Fitting an antibody to ribosome modulation factor

A surface that mixes acids, arginines and aromatic rings poses an awkward chemical problem: a binder must cover the rings and pair with the charges without placing like charges side by side. Here that surface is a largely helical patch of ribosome modulation factor from Saccharophagus degradans, and the binder is an antibody Fv. All structures and outcomes come from computation, with nothing measured at the bench.

Target: MKRQKRDHTSRAFTRGYQAGVEGRSRSLCPHSTGEIKQSWLTGWREGREDHWNGFNTLAQVQRISNIS

Starting Fv: VH: QVQLQQSGPRLVRPSQTLSLTCAISGDSVSRTYVAWSWIRQSPSRGLEWLGRTIYDSRWRNEYAVSVKSRITVNPDTSRNQFTLQLNSVTPEDTALYYCARRDDRSETHAFDYWGQGTLVTVSS VL: QSALTQPASVSGSPGQSITISCTGTSSDVEDYDFLTWYQQHPDKAPKVLLYYVSERASGVSSRFSGSKSGNTASLTISGLQAEDQADYHCSSRASSGRFVFGGGTKLTVL

Structure prediction before any mutation:
Amino acid sequence: MKRQKRDHTSRAFTRGYQAGVEGRSRSLCPHSTGEIKQSWLTGWREGREDHWNGFNTLAQVQRISNIS
Amino acid sequence: QVQLQQSGPRLVRPSQTLSLTCAISGDSVSRTYVAWSWIRQSPSRGLEWLGRTIYDSRWRNEYAVSVKSRITVNPDTSRNQFTLQLNSVTPEDTALYYCARRDDRSETHAFDYWGQGTLVTVSS
Amino acid sequence: QSALTQPASVSGSPGQSITISCTGTSSDVEDYDFLTWYQQHPDKAPKVLLYYVSERASGVSSRFSGSKSGNTASLTISGLQAEDQADYHCSSRASSGRFVFGGGTKLTVL
Repeated sequence: MKRQKRDHTSRAFTRGYQAGVEGRSRSLCPHSTGEIKQSWLTGWREGREDHWNGFNTLAQVQRISNIS
Repeated sequence: QVQLQQSGPRLVRPSQTLSLTCAISGDSVSRTYVAWSWIRQSPSRGLEWLGRTIYDSRWRNEYAVSVKSRITVNPDTSRNQFTLQLNSVTPEDTALYYCARRDDRSETHAFDYWGQGTLVTVSS
Repeated sequence: QSALTQPASVSGSPGQSITISCTGTSSDVEDYDFLTWYQQHPDKAPKVLLYYVSERASGVSSRFSGSKSGNTASLTISGLQAEDQADYHCSSRASSGRFVFGGGTKLTVL
């Protein structure tokens, strides 16, 4: 079974998700361009919606962190 | 292709309950992270979001403050549809009613599929 | 409570640029991060035009652009065409996550 390394896009998603769950602005994205920026913004979008919908954000973040 | 097909009465008397149905094809009402929503439109108020139901482990509902005491949105997984129930209607509830989908995992996070609309008149 | 405010109507001639404003209070929007524009032709449901202030939905012409300044978002249509004649609605999220819509703007192409 092939092991995947954790990469910058996976970390960016998780940091974006945490920012979104905490209600922080999209403008706080530390990335200016590229796939890493889009990953952060995607995480942020999902975090905002999960917060408003009352979804279990800790379990979802841990599941994402355990992808390997 | 996702399609939303509305049905329900077009004339409702004051104090009665307005009931509308939105049948879904090309998607599932129980798909996680998808909000199934009702929005109405009138000349005096424009578009007005009324509420939605969404599934994650359980059904979760949110409603507009203006109608919260009178509204229920119910999913029906067996028929792959969802309904609007608005109690104690008045002529102020006369509007064109839409059902709409919002996928919280989509790029836009916007209402991307809409029903055809049902013009409901509340009049005695 | 408050809503998003749009002009009731705007007009322009083919080839011109026009701008439609959408103004709210801070209590109505969460820093405009979720500001969305819908286009609605007569007898049709609204259709997503822009999201997150300025991102174009798939298939939307680059003639449509969006921006914001303070609590006002703007939709700009350059190179106005007859097919642009429609109603335009802005939408955003209240801090509770509930959706709010502007009153709509009727664009007439002269």

Antibody residues are marked HC (heavy chain) or LC (light chain) and numbered sequentially along each chain; unmarked residues are the target's. Each mutant is built on the current lead, initially the starting Fv, and replaces it only by scoring better.

HC His109→Glu, in CDR-H3, scores below the starting Fv. The histidine rests against Arg45, so an acid might seem a natural partner, but the mutant cannot be placed reliably and the cause stays unclear.

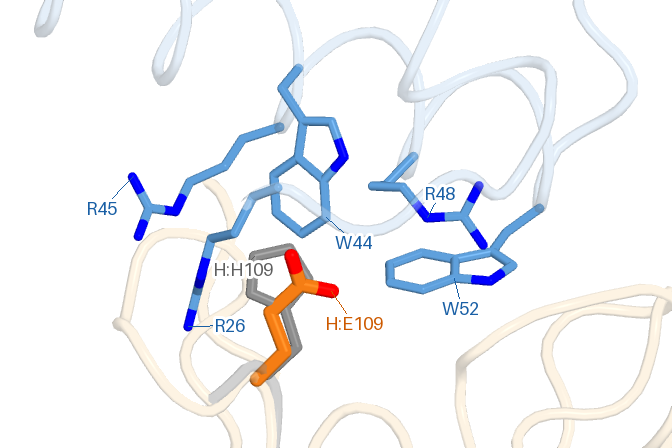
HC His109→Glu, old side chain gray and new orange, with target residues including Arg45 and Arg48 in blue. Throughout, dashed lines are the polar contacts of just the one model drawn; some don't hold up in repeat predictions, and the text doesn't count them.

With HC Tyr33→Arg, LC Asp31→Gln, LC Phe34→Thr and LC Arg93→Met, the modelled interface deteriorates. The new pose is uncertain. In the current lead, LC Phe34 covers Trp44, Arg48 and Trp52 while LC Arg93 pairs with Glu49, so losing that ring and charge may be costly.

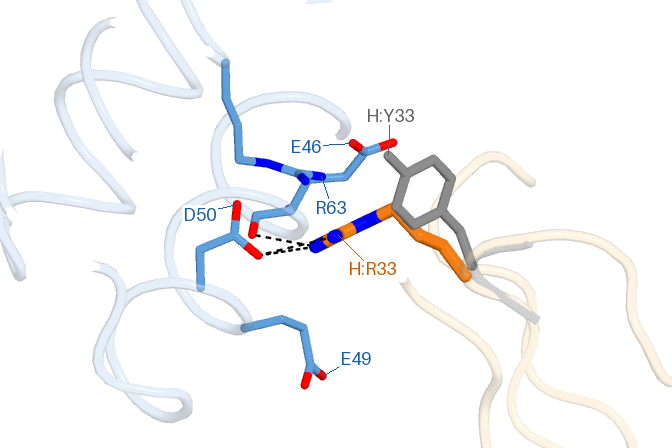
HC Tyr33→Arg, shown with Glu46, Glu49, Asp50 and Arg63.

HC Asp56→Tyr, in CDR-H2, scores about level and is not kept. The aspartate lies against Phe55, but no dependable model shows whether a ring would stack there.

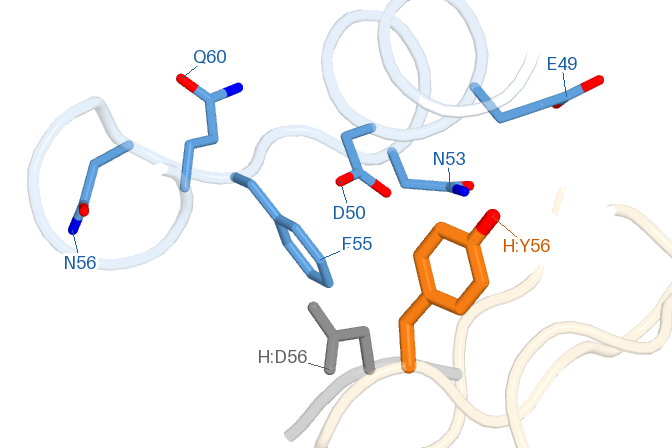
HC Asp56→Tyr, with target residues including Asp50, Asn53 and Phe55.

Combining HC Tyr33→Asn, HC Arg60→Val, LC Asp31→Gln and LC Arg93→Ser is expected to hurt. The geometry is unresolved, but shorter side chains plausibly give up the packing of HC Tyr33 and HC Arg60 on Phe55, along with the LC Arg93 salt bridge.

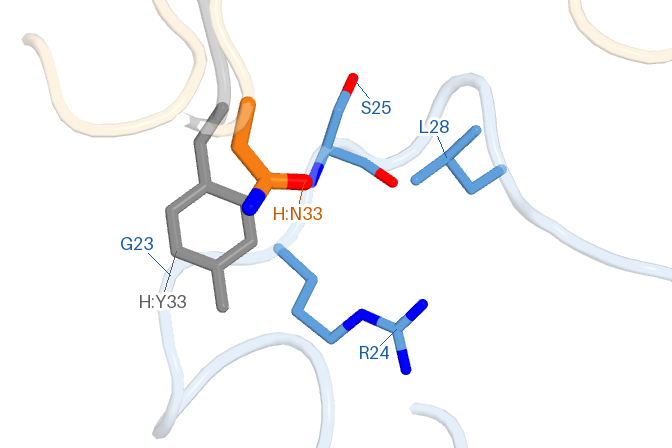
HC Tyr33→Asn, shown with Gly23, Arg24, Ser25 and Leu28.

HC Ile54→Gln, HC Arg60→Leu, HC Arg102→Glu and LC Tyr52→Asp together weaken the modelled interaction. The original residues touch Asn53, Gly54, Phe55, Glu49 and Arg45. No trustworthy pose emerges, though turning HC Arg102, a salt-bridge partner of Glu49, into an acid could introduce repulsion.

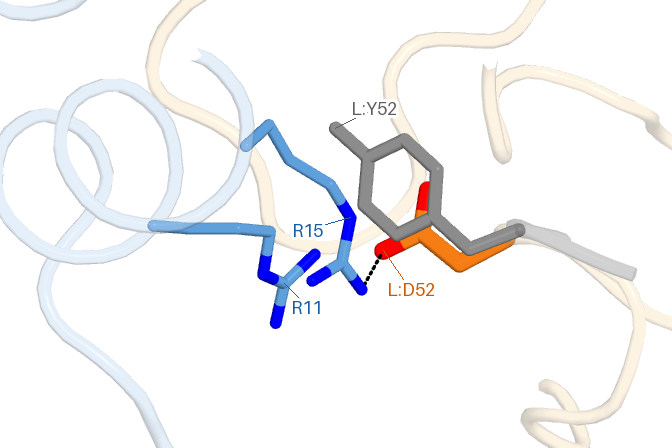
LC Tyr52→Asp, shown with Arg11 and Arg15.

The mutant carrying HC Asp104→Tyr, HC His109→Trp, LC Asp31→Gln and LC Gly97→Trp scores below the current lead. Bulky rings replace residues beside Glu49, Arg45 and Trp52. Crowding is possible, but the structure is too uncertain to show it.

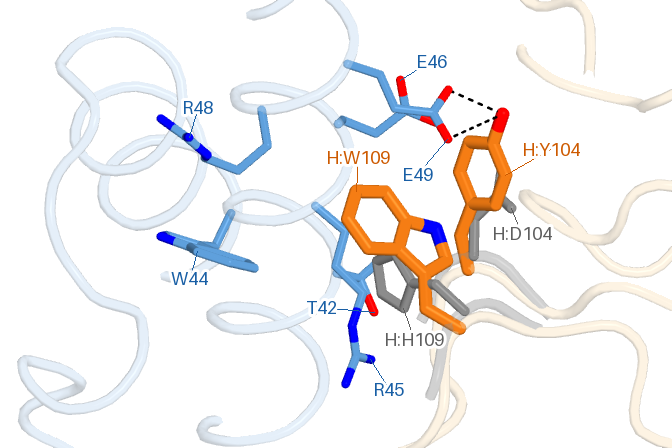
HC Asp104→Tyr and HC His109→Trp, with target residues including Arg45 and Glu49.

With HC His109→Gly, the modelled interface improves, and this becomes the current lead. Glycine gives up the packing on Arg45, but nearby HC Ser106 gains a backbone hydrogen bond to it, suggesting that CDR-H3 can now settle differently. Elsewhere, LC Asp31 takes over the Arg48 salt bridge from LC Glu30, which bonds to Trp52 instead, and HC Arg60 loses its bond to Gly54.

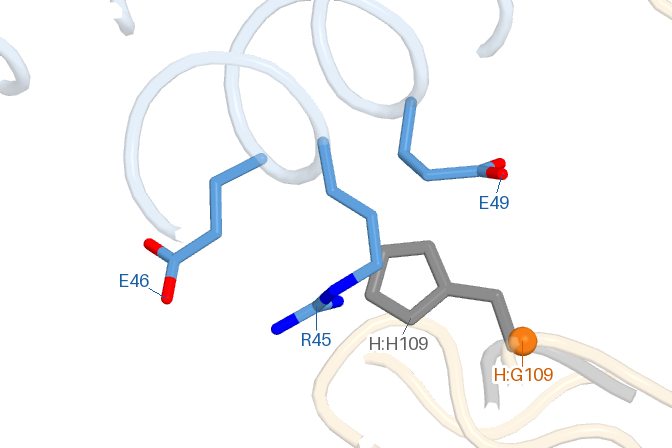
HC His109→Gly, shown with Arg45, Glu46 and Glu49.

HC Arg105→Gln, also in CDR-H3, makes the modelled interaction weaker. Arginine bridges both Glu46 and Asp50, whereas neutral glutamine contacts Gln4 and Thr42 in a shifted pose that sheds packing on Phe55. The positive charge probably helps hold the antibody in register.

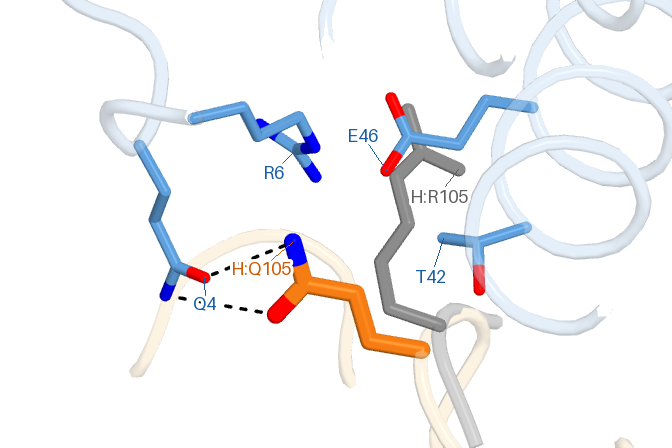
HC Arg105→Gln, shown with Gln4, Arg6, Thr42 and Glu46.

LC Gly97→Ala, in CDR-L3, is expected to hurt. Either residue only grazes Trp52. LC Tyr52 leaves Trp44 while LC Glu30 regains Arg48, so the contacts offer no clear explanation.

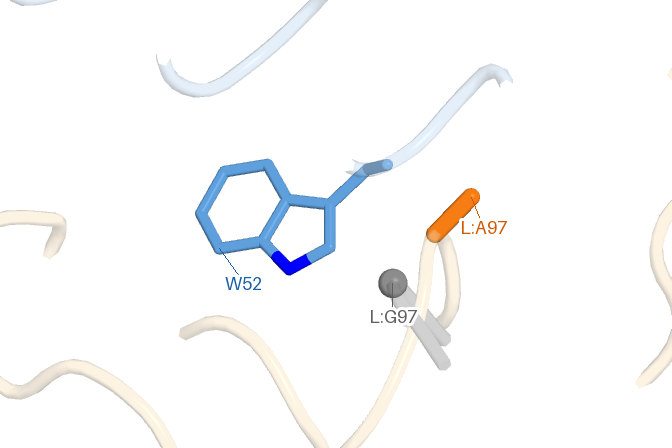
LC Gly97→Ala, shown with Trp52.

HC Tyr33→Arg, HC Thr108→Ser and LC Arg98→Thr together score above the current lead and are carried forward. In CDR-H1, HC Arg33 trades tyrosine's packing on Phe55 for a salt bridge to Asp50 and a hydrogen bond to the Glu46 backbone, while HC Arg105 releases Asp50. The other mutated positions make no lasting target contact, so the arginine is the likeliest contributor, although it is not tested alone.

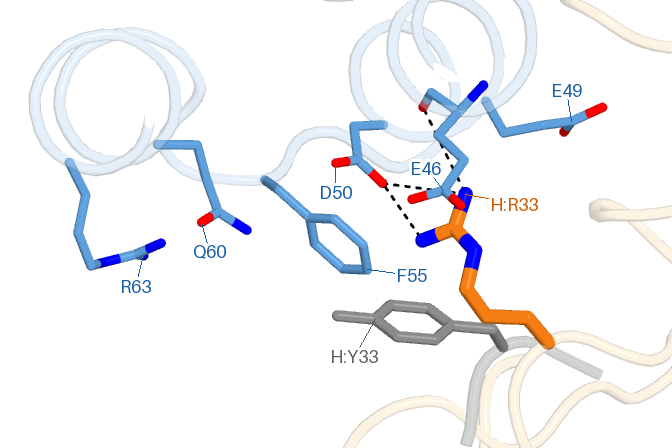
HC Tyr33→Arg, with target residues including Glu46, Asp50 and Phe55.

HC Gly109→Arg leaves the modelled interaction about as strong, so glycine stays. Arginine reaches Glu49, but HC Asp104 loses its packing there and HC Ser106 its bond to Arg45. Gains and losses appear to cancel.

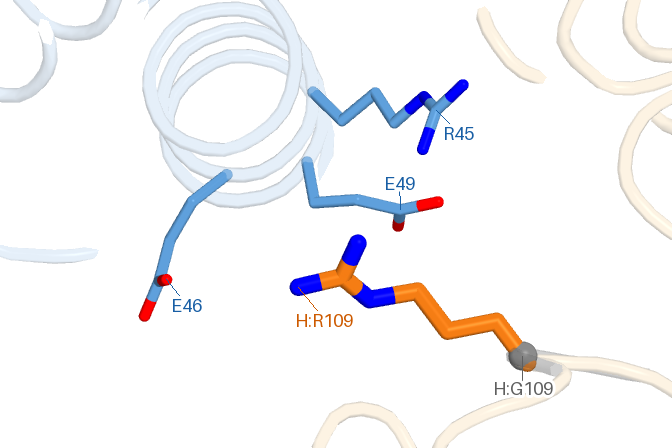
HC Gly109→Arg, shown with Arg45, Glu46 and Glu49.

After HC Arg33→Glu, HC Glu107→Leu, LC Ser96→Val and LC Gly97→Lys, the modelled interface deteriorates sharply. No reliable pose is found. Putting an acid where arginine paired with Asp50 is one likely liability, and enlarging CDR-L3 residues beside Trp52 may be another.

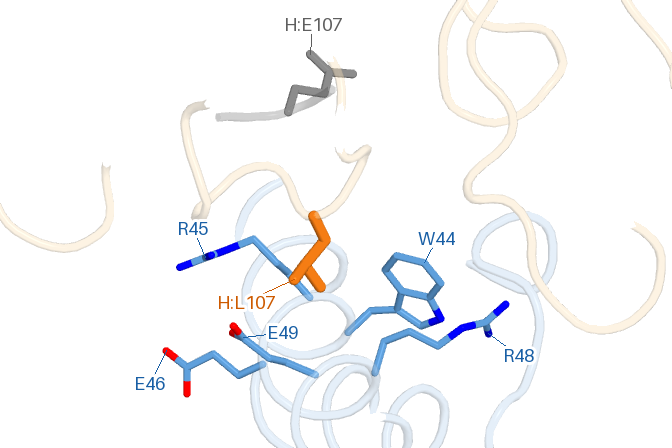
HC Glu107→Leu, with target residues including Trp44, Arg45 and Glu46.

HC Glu107→Ile, in CDR-H3, scores about the same as the current lead and is set aside. Its backbone hydrogen bond to Arg45 survives, and new packing on Gln38 and Leu41 brings no net benefit. The main chain seems to matter more here than the side chain.

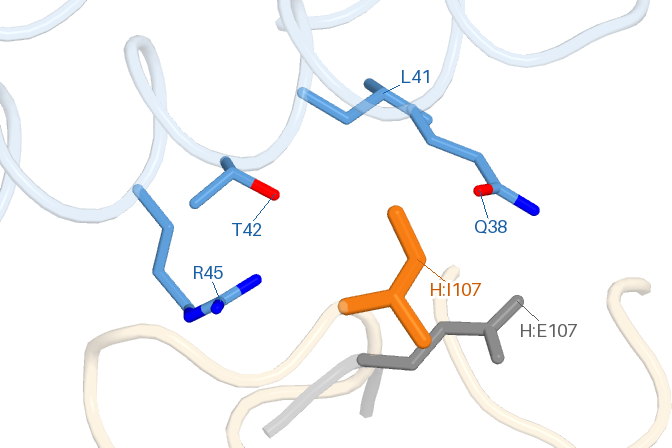
HC Glu107→Ile, shown with Gln38, Leu41, Thr42 and Arg45.

With HC Arg102→Asn, HC Ser106→Ile, HC Glu107→Leu and LC Glu30→Gln, the modelled interaction gets weaker. These positions lose their salt bridges to Glu49 and Arg48 and their backbone bonds to Arg45. HC Arg52 picks up Glu49, apparently without making up the difference.

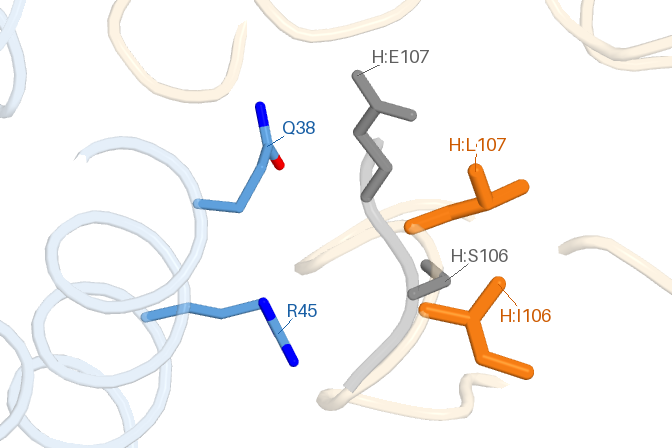
HC Ser106→Ile and HC Glu107→Leu, shown with Gln38 and Arg45.

The combination of HC Arg33→Asn, LC Asp33→Ile and LC Gly97→Trp scores far below the current lead. Its pose is undetermined. In CDR-L1, LC Asp33 hydrogen-bonds to Ser25 and the Arg26 backbone, which an isoleucine side chain cannot do, and losing the HC Arg33 charge probably compounds the damage.

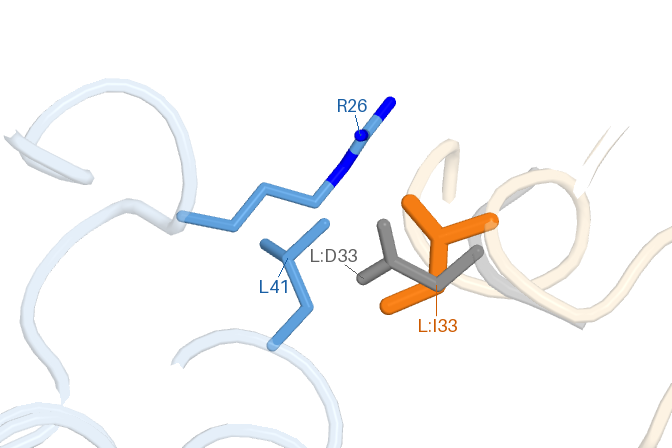
LC Asp33→Ile, shown with Arg26 and Leu41.

Together, HC Asp104→Asn, LC Glu30→Trp, LC Arg93→Met and LC Ser96→Met are expected to hurt. The asparagine turns a like-charge contact with Glu49 into a hydrogen bond. However, the LC salt bridges to Arg48 and Glu49 vanish and LC Phe34 lifts off Trp44 and Arg48, which may outweigh that relief.

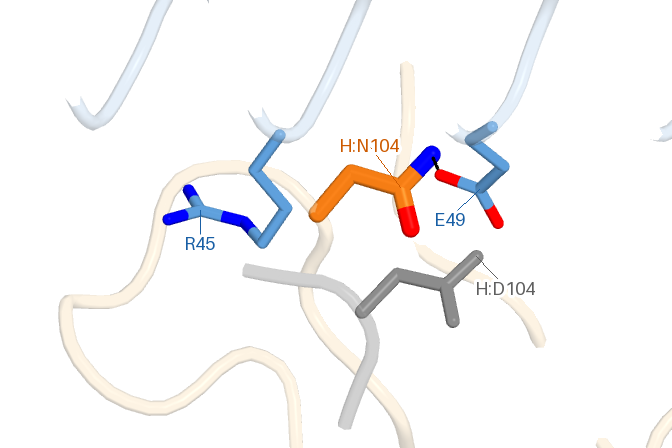
HC Asp104→Asn, shown with Arg45 and Glu49.

With HC Val29→Ile, HC Asp56→Ser, HC Arg58→Thr and HC Asp104→Thr, the modelled interaction gets stronger, and all are kept. HC Ser56 and HC Thr104 preserve packing on Phe55 and Glu49 while removing negative charges near Asp50 and Glu49. HC Arg60 regains its bond to Gly54, though LC Glu30 loses Arg48. The other mutated positions have no stable target contact, so reduced repulsion is a reasonable explanation, but no mutation can be credited individually.

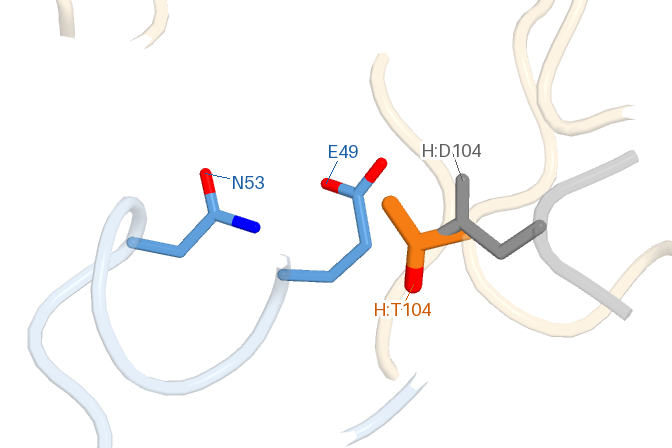
HC Asp104→Thr, shown with Glu49 and Asn53.

This mutant is the best design overall, carrying HC Val29→Ile, HC Tyr33→Arg, HC Asp56→Ser, HC Arg58→Thr, HC Asp104→Thr, HC Thr108→Ser, HC His109→Gly and LC Arg98→Thr. It scores far above the starting Fv, and its interface is predicted with moderate confidence.

Final Fv: VH: QVQLQQSGPRLVRPSQTLSLTCAISGDSISRTRVAWSWIRQSPSRGLEWLGRTIYSSTWRNEYAVSVKSRITVNPDTSRNQFTLQLNSVTPEDTALYYCARRDTRSESGAFDYWGQGTLVTVSS VL: QSALTQPASVSGSPGQSITISCTGTSSDVEDYDFLTWYQQHPDKAPKVLLYYVSERASGVSSRFSGSKSGNTASLTISGLQAEDQADYHCSSRASSGTFVFGGGTKLTVL

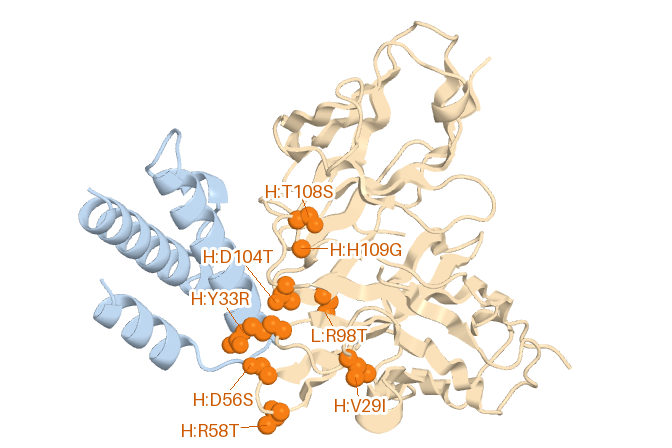
The final complex, with the target pale blue, the antibody pale orange and the mutated side chains as orange spheres.

The predictions favor a binder that meets Glu46, Glu49 and Asp50 with positive charge, supplied by HC Arg33, HC Arg102, HC Arg105 and LC Arg93, and has small neutral residues nearby at HC 56 and HC 104. They also favor covered aromatics: CDR-H2 gathers around Phe55, LC Phe34 lies on Trp44 and Trp52, and LC Tyr52 adds packing on Trp44. Hydrogen bonds complete the fit, from LC Asp33 to Ser25 and Arg26, HC Arg52 to Asn53, HC Arg60 to Gly54, and the CDR-H3 backbone to Arg45. At HC 109, glycine or arginine is preferred over histidine or glutamate.

The models argue against facing the acidic patch with more acids, removing its arginine partners, or enlarging LC Gly97. Of these lessons, those at HC 105, HC 109 and LC 97 rest on single mutations; the others are inferred from modelled contacts and grouped changes.